Engineer: The target is cytochrome C biogenesis protein CcdA: MVSLYITCKNLEEGEKIGEAVMNIRAAGCINMFPTQSVWRNDETDSLEKHEEVVLIVKTLESKVQEIEDLVRKVGSYKAPCIASLTVSRINREYKEWLGRVVV

The starting antibody Fv is: VH: EVQLVQSGAEVKKPGASVKVSCKASGYDFLLFNIHWVRQAPGQGLEWIGYIPPLNDKPTYRRKFQGRVTMTADTSTSTVYMELSSLRSEDTAVYYCARYKPFFEKEKEDYWGQGTLVTVSS VL: DVQVTQSPSSLSASVGDRVTITCRSSQSVKEYRGKAPFSWYLHKPGKAPQLLIYEASSRASGVPDRFSGSGSGTDFTLTISSLQPEDFATYYCQQWELGLPTFGQGTKVEIK

This is the structural model for those sequences.
């Protein structure tokens, strides 16, 4: 299994992405939480602080590309962060459940 | 103001095909699946299948596999359901529906008005 | 395939009565984190179906609180605590399994 780390603009965008991912049955679970991000503005060379939302998408490696494409279609960011985090170990009952609900 | 508006009633002969349209408005068409449900006279509700507009990969009830085709046209926000090799038992009212969202907001379905398809010689 | 059986197939009751409709699934309905994927619909002639209950016991938006759902495993119940004249309809249960819904055969509720 993998966990996709995705940042997006706000909770509304996170819910749009989440709705779309779940409607194509590409993930078993999505955790969403607010965060603060510090980033460098490459036009001004200054640091800025913005509130964002993080999605943690629990899915199978075979679904990663489809979810990336979906985030690009649905999300507002020109260059969104979509990072695949390899899960080296997970408890068996969760792994089995995930394999049943992801198609 | 979410609306699903279906095409009008149709009369078909056995062996023909019918294509019913469902035009969506008032929401982001790509974000929600469209399901098709029918009710034959004197019968209960029967689910046929669904299509996600996002990936255009429909899923059909096994009973309808091979006779039903669902497509989505994102430029017009319209879903189509085509049923081929029609039989008299396919006479029914056909509904399109957008089921309630997964995430917290208004938890309600939206259904089209229904399309009567009559199959008779 | 999952089969869902409703009982009774029809019933008659007076305004103000408490009405109970049951559904039985051919397979135990699996819950995820305490939520069963089981719904109830109201359907009147000439109108589209209306969602009443989802996740076995949650009321849909705008649904009056006289409608309540309960159940787990194979047995699920819709209760109407005090029938109103507008509650004359056919009621359907619906089970979801792996994103695929199955309707029960329906229960017609007649009000005098």

Analyst: Every structure and binding outcome discussed here is a computational prediction, and none comes from an assay.

Engineer: With each chain numbered sequentially, H: for heavy and L: for light, what does L:Trp96Glu do?

Analyst: It gives a better predicted binder and becomes the parent sequence. This CDR-L3 position has no steady contact with the target as either tryptophan or glutamate, and elsewhere H:Asn55 stops packing against target Ile24. A bulky aromatic has given way to a smaller, negatively charged side chain, but the contacts do not explain why that helps.

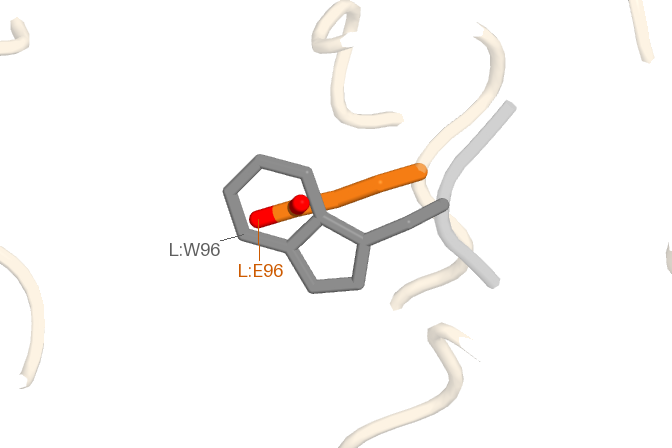
L:Trp96Glu, with the old side chain gray and the new one orange; target residues, blue in close-ups, are too distant to appear here. Each close-up shows one of several predicted models, with close polar atoms joined by dashes; the discussion ignores those that don't recur across predictions.

Engineer: What about H:Asp28Gly, in CDR-H1?

Analyst: Predicted binding is about the same, so the parent sequence stays. The aspartate only grazes target Lys16, and glycine has no steady contact at all. Although the opposite charges could attract, so marginal a contact appears to contribute little.

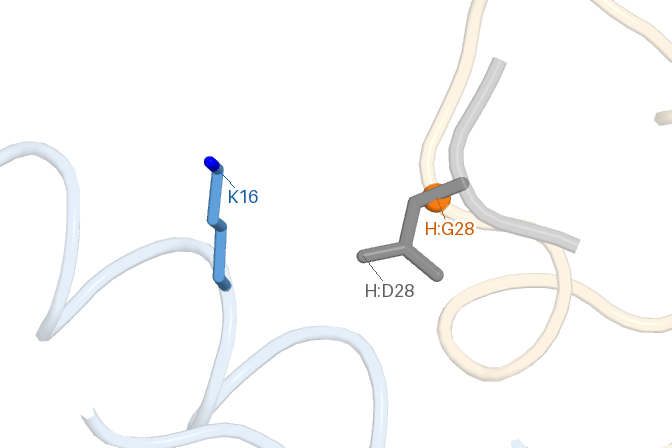
H:Asp28Gly, shown with target Lys16.

Engineer: How does H:Leu31Val fare in the same loop?

Analyst: This variant is a better predicted binder, and the replacement is carried forward. Leucine rests against target Lys16 and Val74 and makes a backbone hydrogen bond to target Asn23. Valine keeps all of that and adds packing against target Glu19. Elsewhere, H:Asp28 now meets target Lys16, and H:Phe103 reaches target Ile30. The shorter, beta-branched side chain may let the loop settle more closely against the target helix.

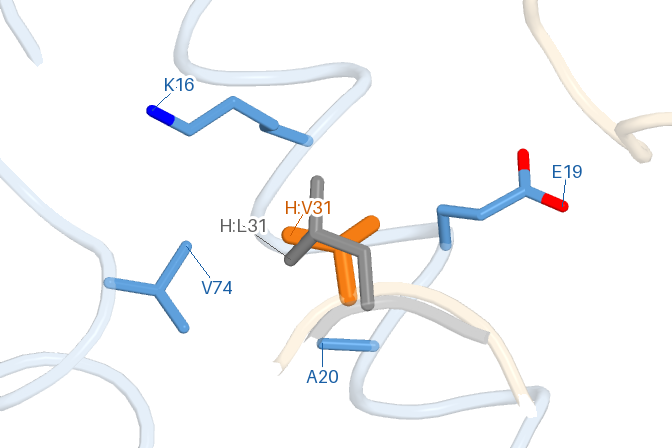
H:Leu31Val among target Lys16, Glu19, Ala20 and Val74.

Engineer: What happens with H:Leu54His + H:Phe102Leu?

Analyst: The pair is neither a better nor a poorer predicted binder, and it is not kept. In CDR-H2, H:Leu54 contacts target Ile24 and Leu70, while histidine keeps Leu70 and trades Ile24 for Asp69 and Lys73. In CDR-H3, H:Leu102 retains the packing and backbone hydrogen bond with target Glu19 but lacks the ring's contacts with Met22 and Asn23. H:Val31 also gains target Ala20, and H:Phe103 loses target Ile30. Both replacements could be neutral, or their effects could cancel.

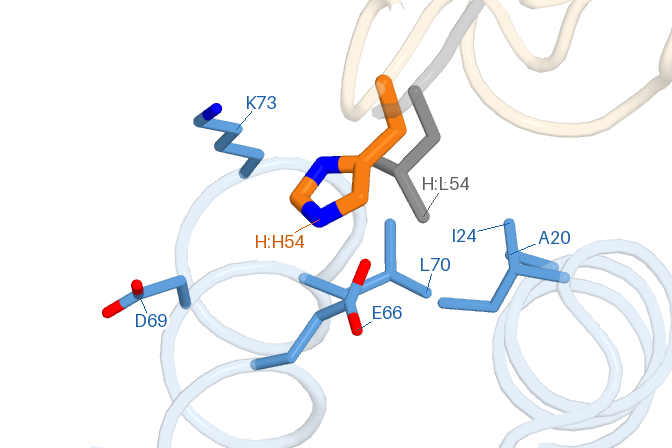
H:Leu54His with target Ala20, Ile24, Glu66, Asp69, Leu70 and Lys73.

Engineer: And H:Phe32Leu, in CDR-H1?

Analyst: That makes a poorer predicted binder, so phenylalanine stays. Both side chains lie against target Glu19. With leucine, H:Val31 picks up target Ala20, while H:Phe103 loses target Met22 and Ile30. The broad, flat ring may support the neighboring loops in a way leucine cannot, although the direct contact does not distinguish them.

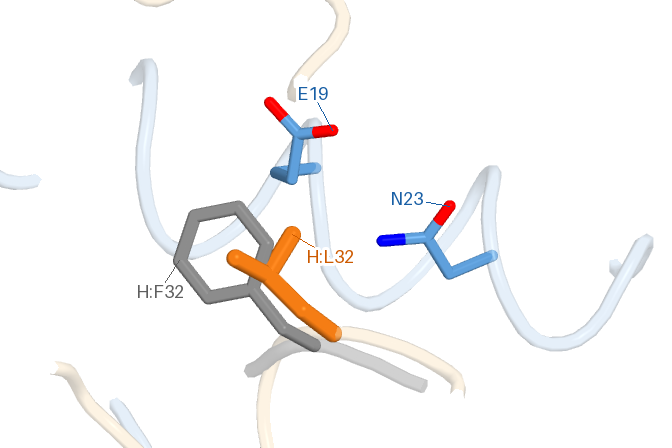
H:Phe32Leu beside target Glu19 and Asn23.

Engineer: How does H:Phe32Arg compare with the parent sequence?

Analyst: It is also a poorer predicted binder and is set aside. Arginine keeps the packing against target Glu19 and adds a salt bridge to it, and L:Leu98 gains a backbone hydrogen bond to target Arg25. Meanwhile, H:Val31 exchanges target Glu19 for Ala20. A complementary charge on a flexible side chain apparently cannot make up for the shape of the aromatic ring.

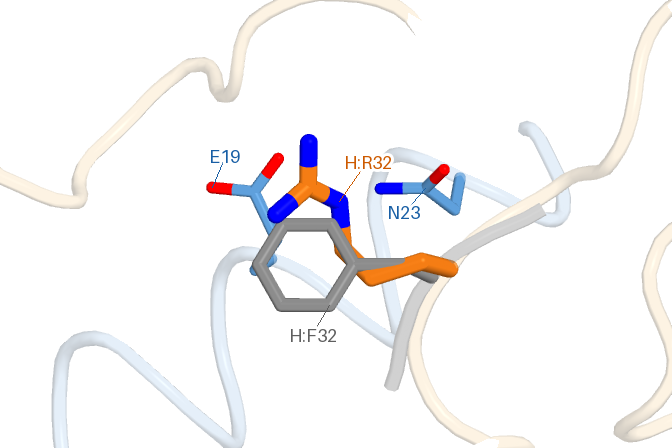
H:Phe32Arg, shown with target Glu19 and Asn23.

Engineer: In CDR-H3, what comes of H:Pro101Tyr?

Analyst: The result is a far poorer predicted binder, and the parent sequence stands. Proline only brushes target Glu19, whereas tyrosine presses against both Glu19 and Asn23. However, H:Phe102 loses its packing with target Glu19 and Met22, and H:Phe103 loses target Gly18. The large ring probably makes its own contacts by displacing the rest of the loop.

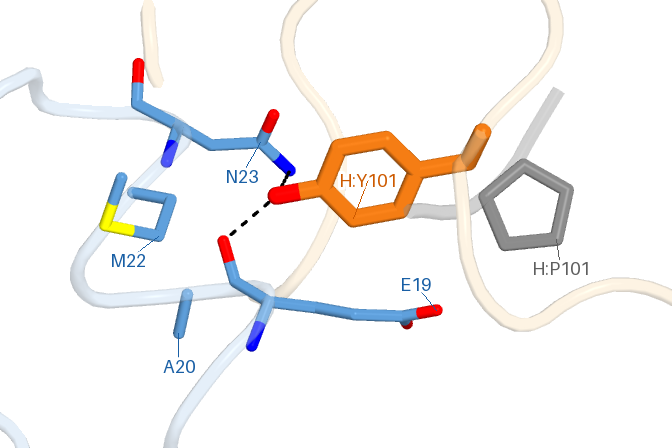
H:Pro101Tyr among target Glu19, Ala20, Met22 and Asn23.

Engineer: What does L:Tyr32Trp do in CDR-L1?

Analyst: It yields a comparable predicted binder, so tyrosine is retained. Either aromatic side chain sits against target Trp97, and the larger ring finds no additional partner. Extra aromatic surface seems to offer nothing at this spot.

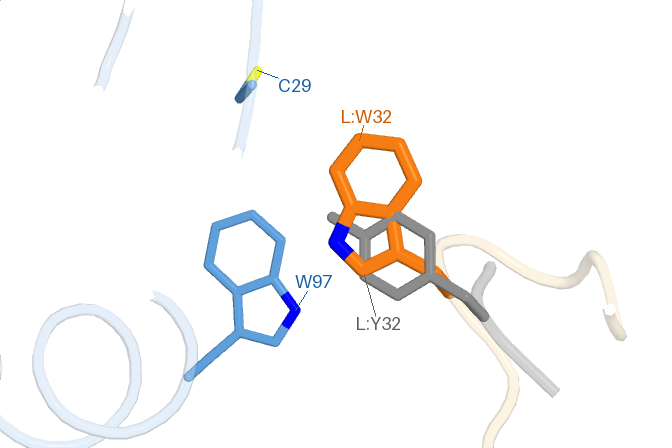
L:Tyr32Trp with target Cys29 and Trp97.

Engineer: Back on the heavy chain, how about H:Phe32Asn?

Analyst: This is a far poorer predicted binder and is dropped. Where phenylalanine packs against target Glu19, asparagine only skims Glu19 and Asn23. H:Val31 gains target Ala20, but H:Phe102 no longer packs with target Glu19 or Met22, nor H:Phe103 with target Gly18. Leucine, arginine and asparagine all fall short, the small polar residue most of all, which suggests that the ring both covers target Glu19 and helps position the surrounding loops.

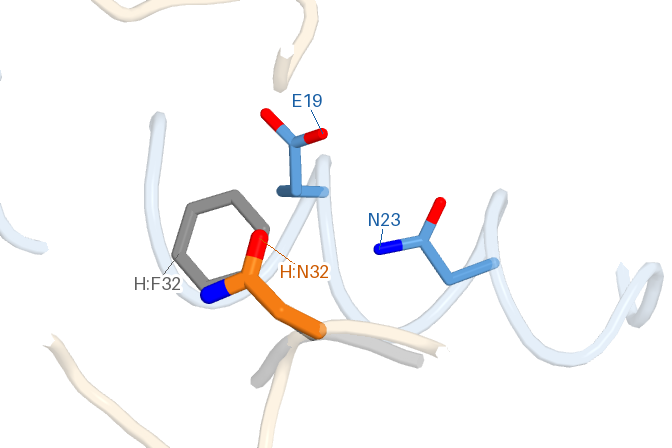
H:Phe32Asn near target Glu19 and Asn23.

Engineer: What is the outcome for H:Phe103Met, in CDR-H3?

Analyst: Predicted binding is essentially unchanged, and phenylalanine remains. Methionine preserves the packing with target Glu15, Gly18, Glu19 and Met32, along with the backbone hydrogen bond to Glu19. It gives up target Met22 and Ile30. A flexible hydrophobic side chain seems sufficient here. Those two contacts look dispensable, so their loss alone is unlikely to explain the H:Phe32Leu result.

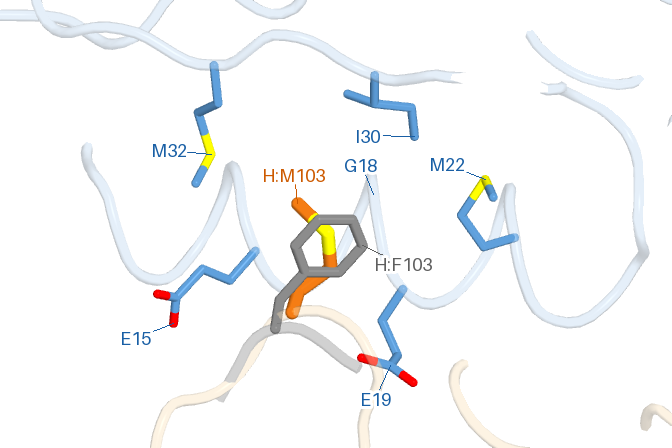
H:Phe103Met with target Glu15, Gly18, Glu19, Met22, Ile30 and Met32.

Engineer: And H:Asn55Gly, in CDR-H2?

Analyst: The variant is a poorer predicted binder, so asparagine is kept. It lightly touches target Ile24 and Glu66, and glycine retains only the faint Glu66 contact. Next door, H:Leu54 loses target Ile24, while H:Phe103 loses target Ile30. Glycine allows more backbone freedom, so the cost may come from a looser loop as much as from the missing side chain.

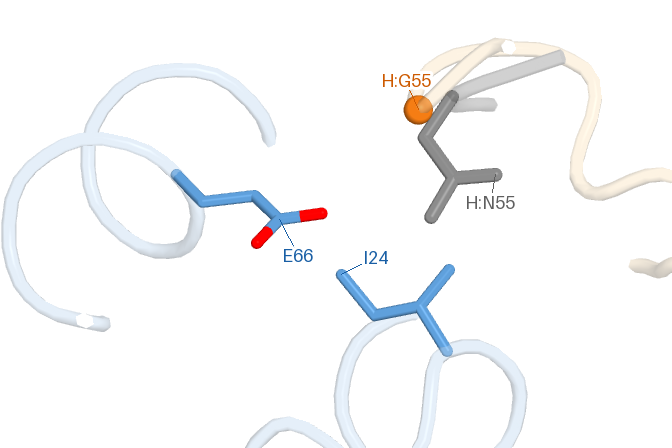
H:Asn55Gly beside target Ile24 and Glu66.

Engineer: What does H:Val31Lys do?

Analyst: It produces a far poorer predicted binder, and valine stays. Valine nestles against target Lys16, Glu19 and Val74, with a backbone hydrogen bond to Asn23. With lysine, the binder cannot be placed reliably on the target, so there are no new contacts to interpret. Plausibly, a long, positively charged side chain fits badly in a snug site beside target Lys16.

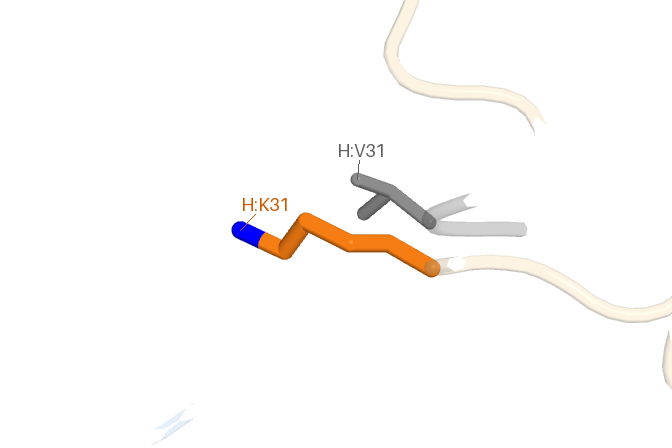
H:Val31Lys, with the old binder overlaid on the new pose and no target residue near enough to draw.

Engineer: How does H:Pro101Ser turn out?

Analyst: Serine gives a better predicted binder, which becomes the parent sequence. Proline's glancing contact with target Glu19 is replaced by a hydrogen bond. H:Phe102 and H:Phe103 both lose target Met22, and H:Phe103 also loses target Ile30. Taken with the tyrosine result, this suggests that the position suits a small polar residue that can bond to the glutamate without crowding the loop.

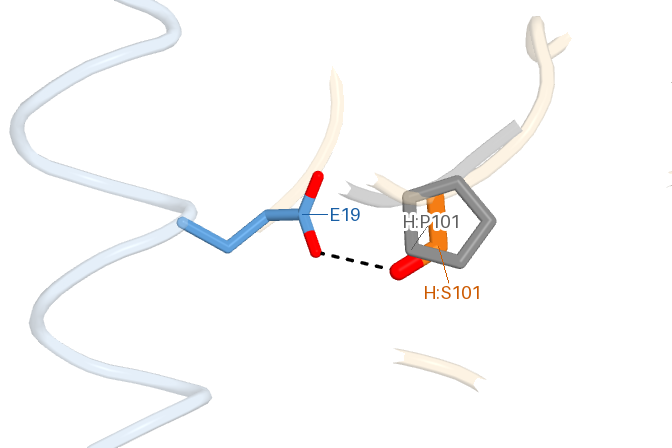
H:Pro101Ser, shown with target Glu19.

Engineer: What about H:Leu54Val + L:Pro101Tyr?

Analyst: Together they make a better predicted binder, and both enter the parent sequence. H:Leu54 contacts target Ile24, Leu70 and Lys73. Valine lets go of Ile24, keeps the other two and adds a backbone hydrogen bond to Lys73. In CDR-L3, neither L:Pro101 nor L:Tyr101 has a steady target contact, but L:Glu96 now forms a salt bridge with target Arg25. The new polar contacts may account for the gain, though neither replacement can be credited alone.

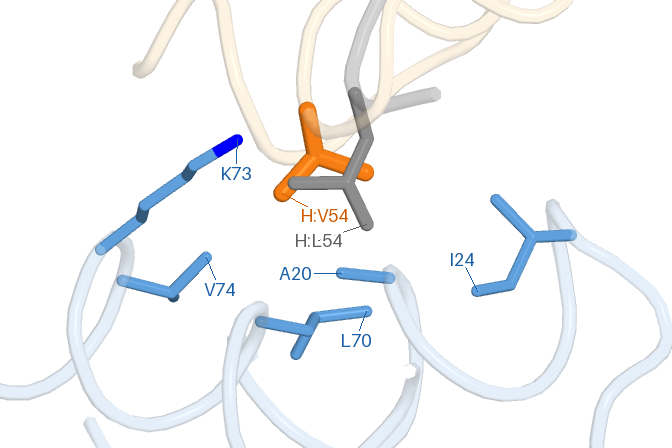
H:Leu54Val among target Ala20, Ile24, Leu70, Lys73 and Val74.

Engineer: At that heavy-chain position, what follows from H:Val54Ile?

Analyst: It is a similar predicted binder, so valine remains. Isoleucine has the same packing with target Leu70 and Lys73 and the same backbone hydrogen bond. Elsewhere, H:Lys57 gains a salt bridge with target Glu66, while H:Asp28 loses its packing and salt bridge with target Lys16. Either beta-branched side chain appears to fit against this helix.

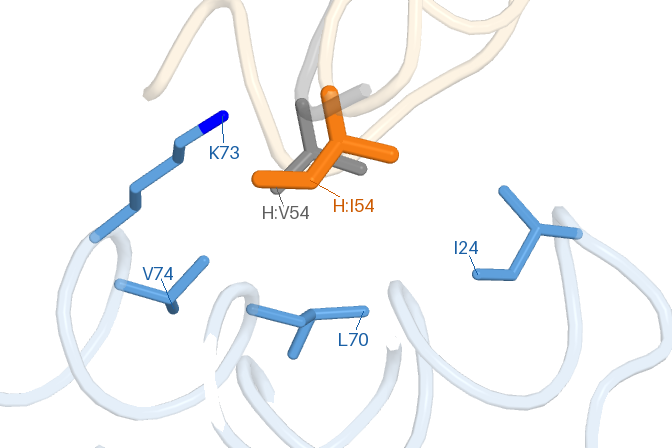
H:Val54Ile with target Ile24, Leu70, Lys73 and Val74.

Engineer: How does L:Tyr32Val fare?

Analyst: Predicted binding hardly moves, and the replacement is not adopted. In this parent sequence, tyrosine makes only slight contact with target Trp97, and valine has no steady partner. Since both tryptophan and valine are tolerated, the position probably lies at the margin of the interface.

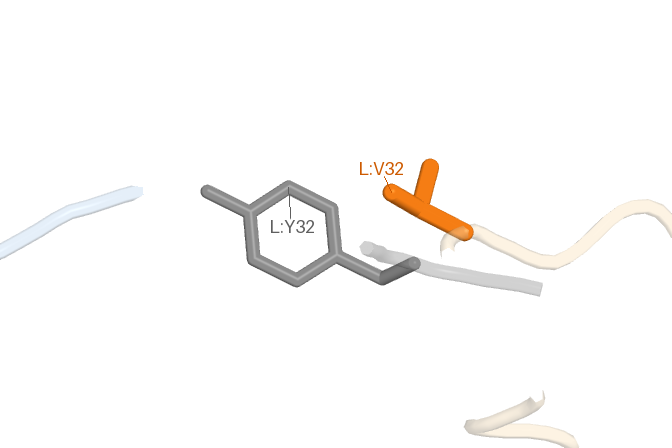
L:Tyr32Val, with the old binder superimposed on the new pose and no target residue within drawing distance.

Engineer: What happens with H:Asp28Asn?

Analyst: As a predicted binder it is about level with the parent sequence, which is retained. Aspartate here packs against target Lys16 and forms a salt bridge with it, while asparagine has no steady contact. The bridge seems to add little overall, perhaps because pairing the charges only just repays the cost of shedding their water.

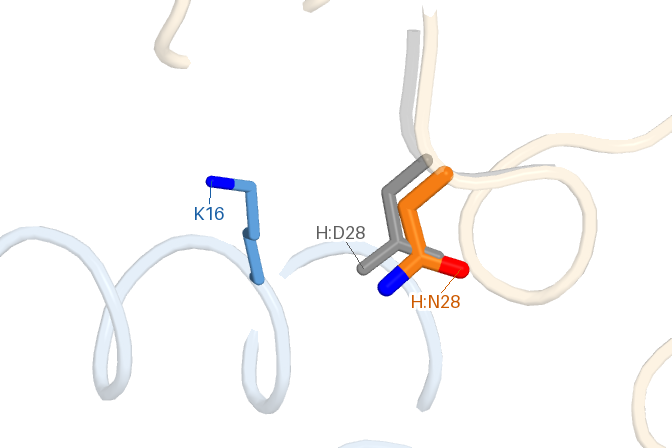
H:Asp28Asn, shown with target Lys16.

Engineer: And H:Tyr50His, in CDR-H2?

Analyst: Again the variant is a roughly equivalent predicted binder, and tyrosine stays. Its ring grazes target Asn23 and Arg25, whereas histidine makes no lasting contact. H:Asp28 also stops packing against target Lys16. None of these contacts appears to carry much weight.

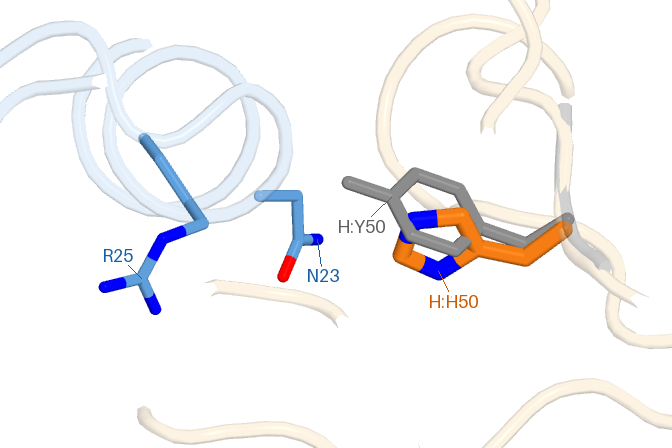
H:Tyr50His with target Asn23 and Arg25.

Engineer: Which sequence ranks best overall?

Analyst: The one carrying L:Trp96Glu + H:Leu31Val + H:Pro101Ser + H:Leu54Val + L:Pro101Tyr. It is a far better predicted binder than the starting Fv, and its interface is modelled with confidence. Its sequence is: VH: EVQLVQSGAEVKKPGASVKVSCKASGYDFLVFNIHWVRQAPGQGLEWIGYIPPVNDKPTYRRKFQGRVTMTADTSTSTVYMELSSLRSEDTAVYYCARYKSFFEKEKEDYWGQGTLVTVSS VL: DVQVTQSPSSLSASVGDRVTITCRSSQSVKEYRGKAPFSWYLHKPGKAPQLLIYEASSRASGVPDRFSGSGSGTDFTLTISSLQPEDFATYYCQQEELGLYTFGQGTKVEIK

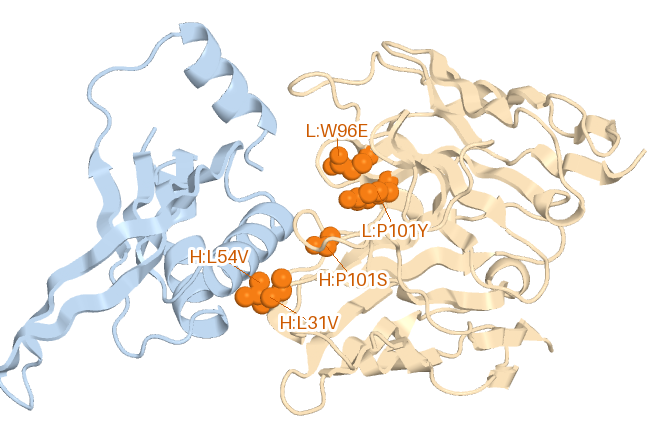
The whole final complex, with the target pale blue, the binder pale orange and the side chains that differ from the start as orange spheres.

Engineer: So what does this target want from a binder?

Analyst: The predictions favor heavy-chain loops fitted closely around target Glu19 and Asn23. That means a compact hydrophobic residue at H:Val31, an aromatic ring at H:Phe32 and a small hydrogen-bonding residue at H:Ser101. H:Asn33 bonds to the backbone of target Asn23, and the backbone of H:Phe102 bonds to target Glu19. H:Phe103 supplies hydrophobic bulk toward target Met32, a role methionine fills about as well.

Against target Leu70 and Lys73, they favor H:Val54 or its isoleucine counterpart, with H:Asn55 kept beside it to bond with target Glu66. L:Glu96 pairs with target Arg25, although its predicted benefit appears even without that bridge. H:Asp28, H:Tyr50 and L:Tyr32 tolerate the replacements tried.

The predictions disfavor lysine in place of H:Val31, a nonaromatic substitute for H:Phe32, glycine in place of H:Asn55 and a bulky ring where H:Ser101 sits. They also caution against adding a salt bridge or extra packing at the expense of the neighboring residues' fit around target Glu19.